# Side-chain swaps in a minibinder for a bacterial thioesterase

The starting design is an 86-residue minibinder that pairs its second strand with a strand of a bacterial thioesterase and rests its second helix on the neighbouring surface.

Target sequence: MSQIYRYELTVSEGTIDENGHVNNVEYLRWMLDAAVLHSESLGCTDATRAIDATWVVRTHRIEYLRPAFAGEKIVVVTWVSNFRRVQSLRKYKVIRVKDKAVLAEGETDWVFVNAKTGKLRSIPKDILALFEVLPHEKEAEVLKYLHN

Starting binder: SLRRELRRAEREARRQFRKTLRKARKNPNKNSFSFEVEVYDPDGGLIFDFDLPFRAPGRNLEKVIREIFEFLLEQIRRFFRRLRRR

This is the structural model for those sequences.
């Protein structure tokens, strides 16, 4: 099982704003898409739905570092940094493939809720077990291979 | 109803958007902002709290704030769609 999920995409013409840059909202969409794809690939999405729960974003932090342009190849790397009783901390880097530049960084606090009421629920151990977390203190060791 | 709660959440997001725009106009060199939308059930319990802090160095902060607001609306709508699918 991989701690890191990679979401590859090519910047489309339809995401470009009037200034010739990718709209800032697209970075947020890319990050959240990567998180959903990672959870689906591990069976988390199905397991969560099976118990009438869902994950929702409580906090998403983003830092915009460099612009992106149409036709550029992008990889979003994402991982879960930790779990708490009702939430997980997920991190992201948006990376341009050609020069390895980090275009944006982000963090999401995902909270586990009852799907019908939206109220917080404890995360079951069998859902926690689907993920291999990458704690902050181990990030440098694991992420150094992204430059290769 | 869920539709009524969605509209309340959207109105809250719009209030926070206007507040954020006013702050940006007063502080044109500030590059950190946040939106927060809280959704309560009829008993007053907090059932959803969405907070989106961002940093966007640059002089077109109003454009960034508008784009982030549209993203926040999209996330609120996705949340309520998930509630209805069950």
């Amino acid at each position: 099982m991989s701690q890191i999920y990679r979401y590859e995409l090519t910047v489309s013409e339809g995401t470009i704003d009037e200034n010739g840059h990718v709209n800032n909202v697209e970075y947020l969409r890319w990050m959240l898409d990567a998180a959903v794809l990672h959870s689906e690939s591990l069976g988390c999405t199905d397991a969560t739905r099976a118990i009438d729960a869902t994950w929702v974003v409580r906090t998403h932090r983003i830092e915009y570092l460099r612009p992106a342009f149409a036709g550029e190849k992008i990889v979003v790397v994402t991982w879960v940094s930790n779990f708490r009783r009702v939430q997980s901390l997920r991190k992201y880097k948006v990376i341009r493939v050609k020069d390895k530049a980090v275009l944006a960084e982000g963090e999401t606090d995902w909270v586990f809720v009852n799907a019908k009421t939206g109220k917080l629920r404890s995360i079951p151990k069998d859902i926690l077990a689907l993920f291999e977390v990458l704690p902050h203190e181990k990030e440098a060791e694991v992420l150094k291979y992204l430059h290769n | 109803s869920l539709r009524r709660e969605l509209r309340r959440a959207e109105r809250e997001a719009r209030r926070q958007f206007r507040k954020t725009l006013r702050k940006a106009r007063k502080n044109p060199n500030k590059n950190s902002f946040s939106f927060e939308v809280e959704v309560y059930d009829p008993d007053g319990g907090l059932i959803f709290d969405f907070d989106l802090p961002f940093r966007a160095p640059g002089r077109n902060l109003e454009k960034v704030i508008r784009e982030i607001f549209e993203f926040l609306l999209e996330q609120i709508r996705r949340f309520f769609r998930r509630l209805r699918r069950r």

Every structure and outcome here is computed, and no binding has been measured. Each step is compared with the baseline, the best design so far. Swaps are always in the binder, and target residues are marked as such.

## Step 1: I47N/E67S

Is I47N/E67S better, worse or the same as the baseline for binding?

Prediction: Worse. In the baseline, strand residue I47 grazes target T117 and G118, while helix residue E67 lies against target N23 and hydrogen-bonds to N24. The variant has no reliable placement. Serine may be too short for those bonds, but either swap could be responsible.

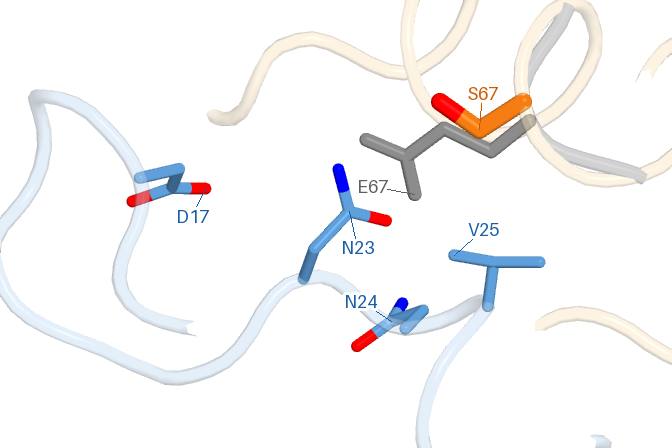
E67S near target D17, N23, N24 and V25, with the old side chain gray, the new one orange and target residues blue. Only one of the repeated predictions is pictured each time, with dashes for its possible hydrogen bonds; only those that persist from model to model count as bonds in the text.

## Step 2: F71R

Does F71R help or hurt?

Prediction: It hurts badly. On the helix, F71 nestles against target V25, L28, R29 and L32. With arginine, the binder's position becomes uncertain, plausibly because a positive charge suits neither this greasy patch nor target R29.

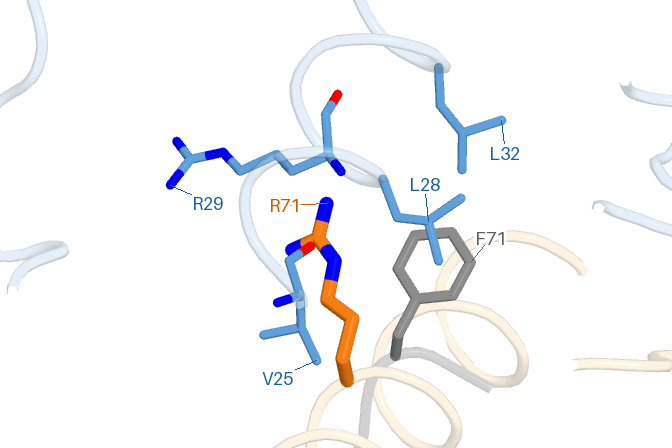
F71R beside target V25, L28, R29 and L32.

## Step 3: I47M/K63R

Could I47M/K63R cost the binder some grip?

Prediction: Yes, the grip loosens. I47 sits at the interface's rim, and helix residue K63 touches target E18 and forms a salt bridge with target D17. Both swaps are chemically mild, yet no dependable complex emerges. The contacts do not explain why.

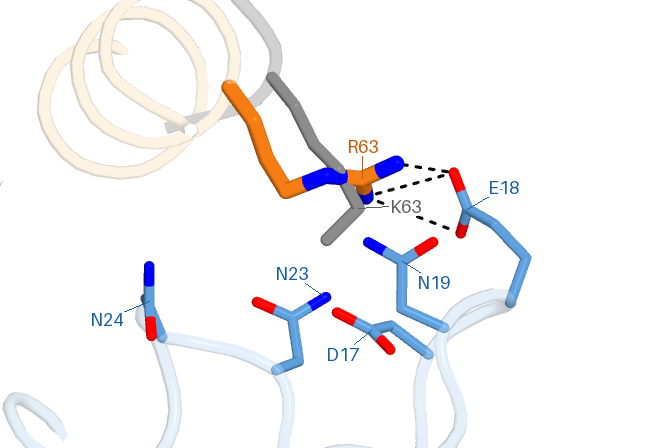
K63R near target D17, E18 and N19.

## Step 4: L52N

Is L52N better than the baseline, worse or the same?

Prediction: Far worse. L52 reaches from the strand to target L28 and H60. The variant cannot be placed reliably, which suggests that a polar amide is a poor substitute for this hydrophobic contact.

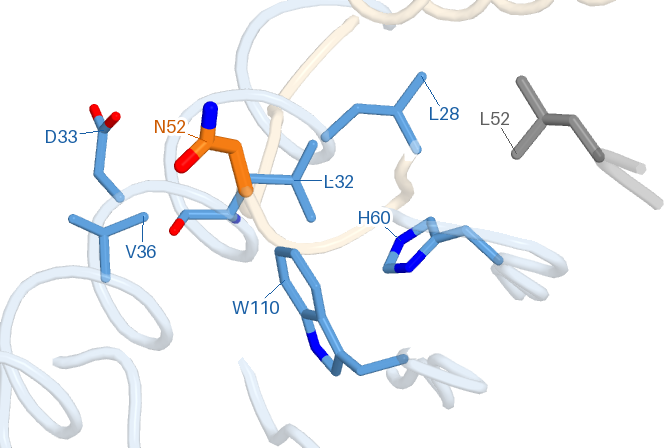
L52N overlaid on the baseline's pose, near target L28, L32, H60 and W110.

## Step 5: I47A

Does I47A help or hurt?

Prediction: It hurts. I47 only brushes target T117 and G118, yet trimming it leaves the docking unclear. Those contacts explain little; perhaps the branched isoleucine steadies the binder's own strand.

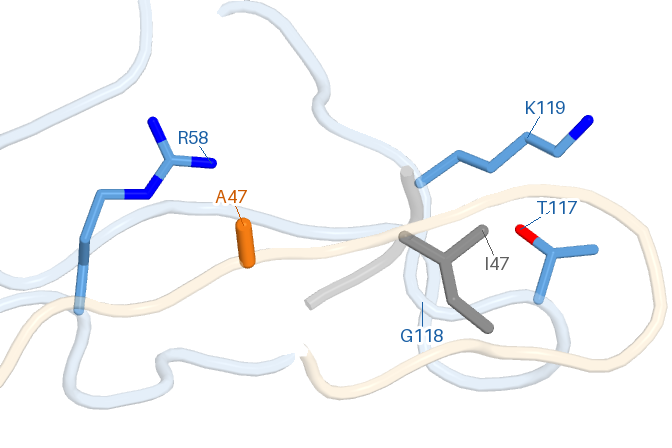
I47A overlaid on the baseline's pose, near target R58, T117, G118 and K119.

## Step 6: F50I/R55D

Could F50I/R55D weaken the binder's hold?

Prediction: Yes, greatly. On the strand, F50 rests on target V57, while R55 pairs its backbone with target I62 and Y64 and forms a salt bridge with target E63. The variant finds no convincing fit. Aspartate may repel that glutamate, though losing the aromatic ring could also matter.

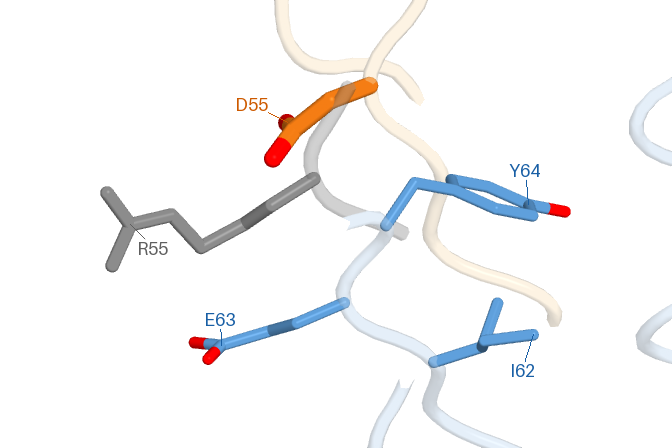
R55D beside target I62, E63 and Y64.

## Step 7: D41E/V64N

Does D41E/V64N bind better, worse or the same?

Prediction: Worse. Loop residue D41 forms a salt bridge with target K119, and helix residue V64 leans on target N24. The swaps lengthen the acid and make a nonpolar site polar. With no trustworthy arrangement for the variant, the cause remains open.

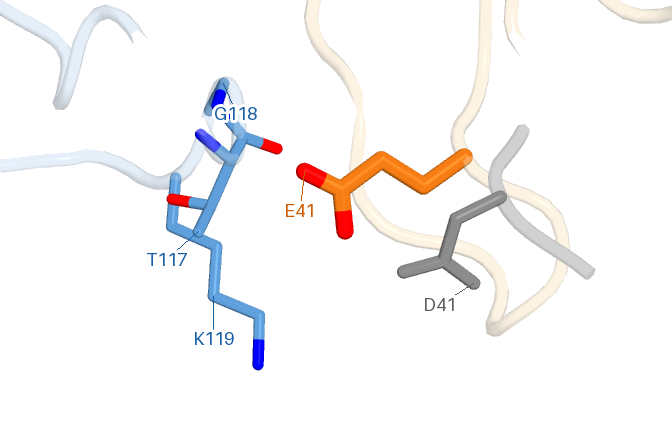
D41E near target T117, G118 and K119.

## Step 8: V64Y/F79V

Does V64Y/F79V help or hurt?

Prediction: It hurts. Along the helix, V64 meets target N24 and F79 meets target V56. The variant's placement is uncertain. Tyrosine might crowd the first site, or valine might leave a gap at the second.

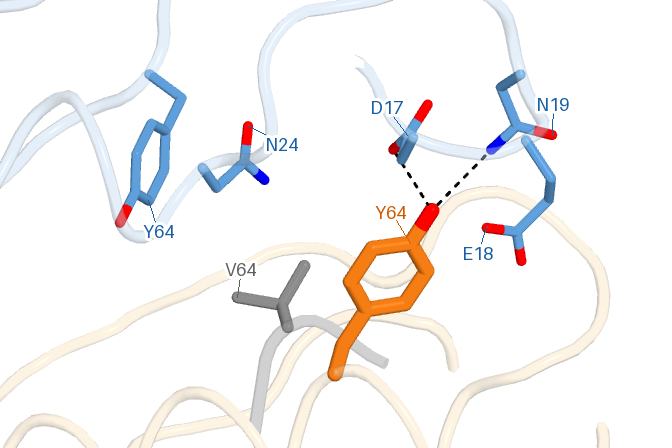
V64Y near target D17, N24 and Y64.

## Step 9: P53E

Could P53E cost the binder some grip?

Prediction: No, the grip tightens. Strand residue P53 touches target T59 and R61 and makes a backbone hydrogen bond with target I62. E53 keeps that bond, still lies against target R61, and adds a backbone bond to target H60. Proline lacks a backbone NH, so supplying one probably improves the strand pairing. P53E joins the baseline.

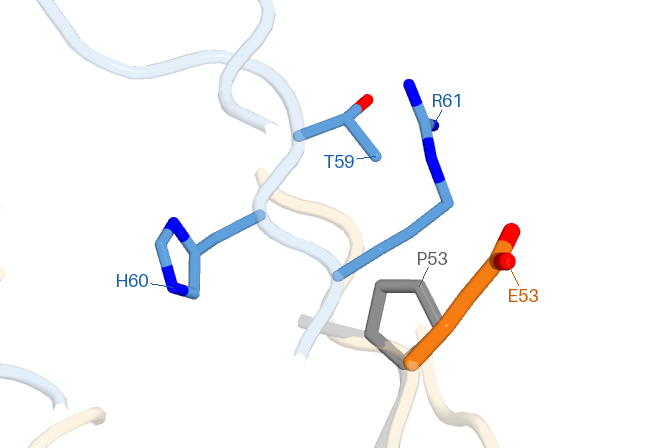
P53E beside target T59, H60 and R61.

## Step 10: V64Y/R86Y

Is V64Y/R86Y better, worse or the same as the new baseline?

Prediction: Worse. Tyrosine at binder position 64 turns a light touch on target N24 into a hydrogen bond. At the tail, Y86 keeps arginine's contact with target K116 and adds target A115. Binder L52 and F54 also gain packing, but loop residue R59 loses target N24, Y64 and R66, which may outweigh the gains.

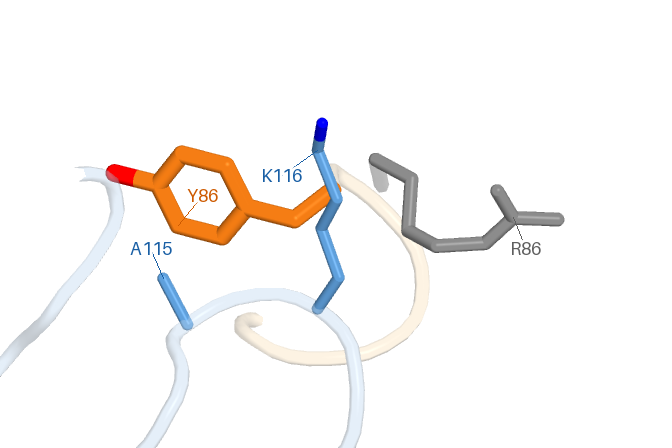
R86Y beside target A115 and K116.

## Step 11: L83W

Does L83W help or hurt?

Prediction: It helps greatly. Near the helix's end, leucine and tryptophan both merely skim the target loop around K116. Elsewhere, A56 gains contact with target Y64 and I68 with target N24, while F71 loses target V25. The local contacts do not explain the gain, though the larger ring may reseat the binder. L83W is carried forward.

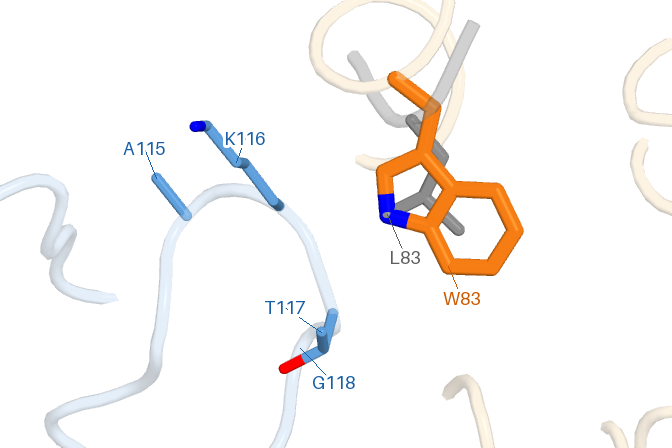
L83W near target A115, K116, T117 and G118.

## Step 12: R82N

Could R82N loosen the binder's grip?

Prediction: Yes, sharply. R82 extends from the helix to lie on target T54, whereas asparagine only grazes target A115. I68 also loses target N24. Arginine's reach seems to matter here.

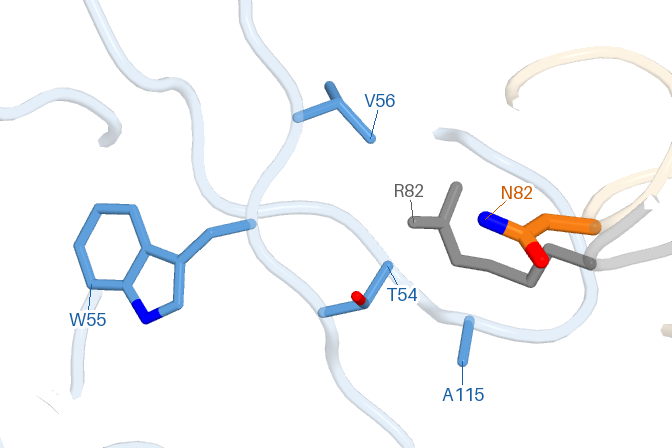
R82N near target T54, W55, V56 and A115.

## Step 13: F54P

Is F54P better, worse or the same for binding?

Prediction: Far worse. Both residues lightly touch target I62 and Y64, and packing on target N24 passes from binder I68 to E67. These small shifts explain little. More likely, proline's constrained backbone and missing NH disturb the binder's strand.

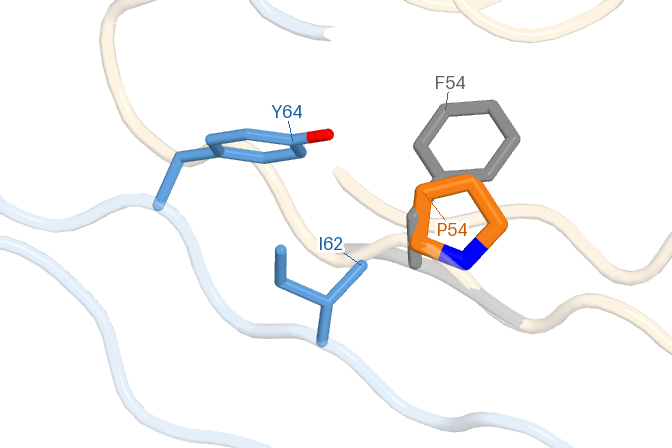
F54P beside target I62 and Y64.

## Step 14: R55L

Does R55L help or hurt?

Prediction: It hurts severely. Leucine keeps the strand's backbone bonds and still touches target E63, but cannot form the salt bridge. A56 and I68 also lose contacts, while F71 gains some. The missing charge is the likely cause.

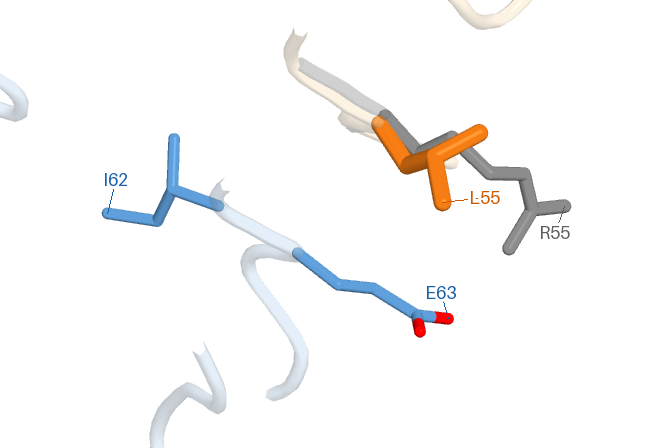
R55L beside target I62 and E63.

## Step 15: R55A

Could R55A cost the binder some of its hold?

Prediction: Yes, a great deal. Again the backbone bonds survive and the salt bridge to target E63 disappears. A56 and I68 lose packing, despite gains at E67 and F71. Small and large nonpolar replacements both fare poorly, which strengthens the case for charge.

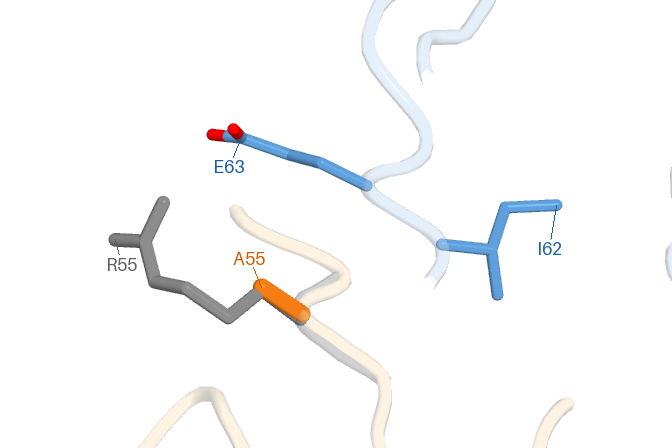
R55A beside target I62 and E63.

## Step 16: I68Y

Is I68Y better than the baseline, worse or the same?

Prediction: Far worse. Helix residue I68 fits against target N24 and L28. Tyrosine gives up target N24, keeps L28, and adds V25 and a hydrogen bond to target Y64. Binder F71 gains contacts too. These additions do not explain the decline, although the ring may be too bulky for the helix to sit well.

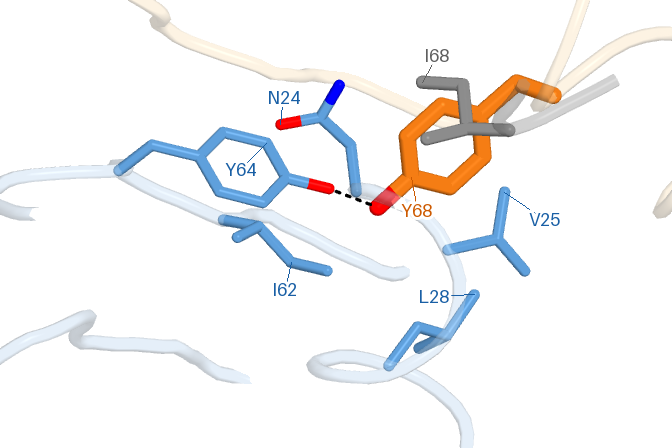
I68Y among target N24, V25, L28, I62 and Y64.

## Step 17: D49E/D51T

Does D49E/D51T help or hurt?

Prediction: It helps. On the strand, E49 lies along target R58, where D49 forms a salt bridge. T51 retains aspartate's backbone bonds to target R58 and H60 and its contact with target T59. Threonine's preference for strands may contribute, but neither swap is tested alone. Both are kept.

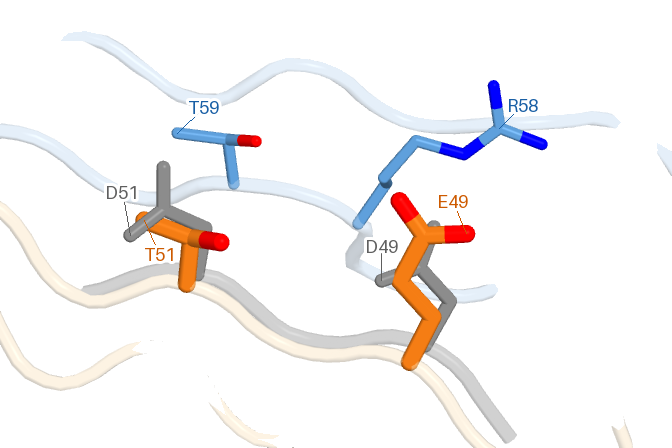
D49E/D51T beside target R58 and T59.

## The resulting design: D49E/D51T/P53E/L83W

The best design overall has a confidently modelled interface and is predicted to be far better than the start.

Final binder: SLRRELRRAEREARRQFRKTLRKARKNPNKNSFSFEVEVYDPDGGLIFEFTLEFRAPGRNLEKVIREIFEFLLEQIRRFFRRWRRR

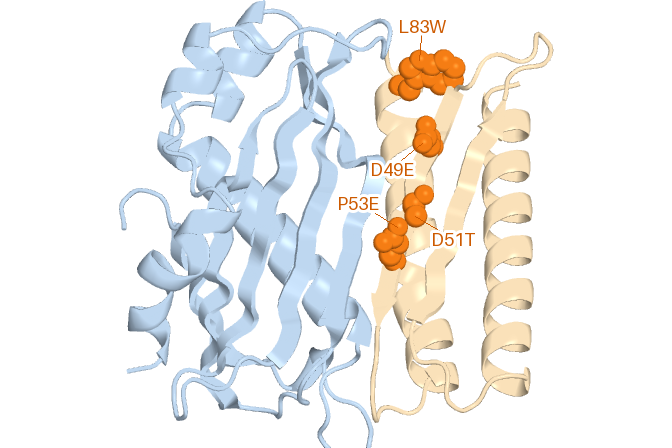
The final complex, with the target pale blue, the binder pale orange and side chains that differ from the start as orange spheres.

## What this target wants from a binder

The predictions favor a strand whose positions 51, 53 and 55 pair with the target backbone from R58 to Y64. Threonine and glutamate suit the first two, and position 55 needs a positive charge, here arginine, facing target E63.

They also favor hydrophobic L52, I68 and F71 around target L28, and a long side chain at binder position 82. Tryptophan is preferred at 83 and isoleucine at 47, though neither makes much direct contact. Polar contacts border the modelled interface: K63 with target D17, R59 and E67 with target N24, and E70 and E74 with target R29. None of these polar residues is tested alone.

The predictions argue against proline in the pairing strand, polar residues at 52 or 71, tyrosine at 68, and removing the charge at 55. Extra contacts alone do not ensure better predicted binding.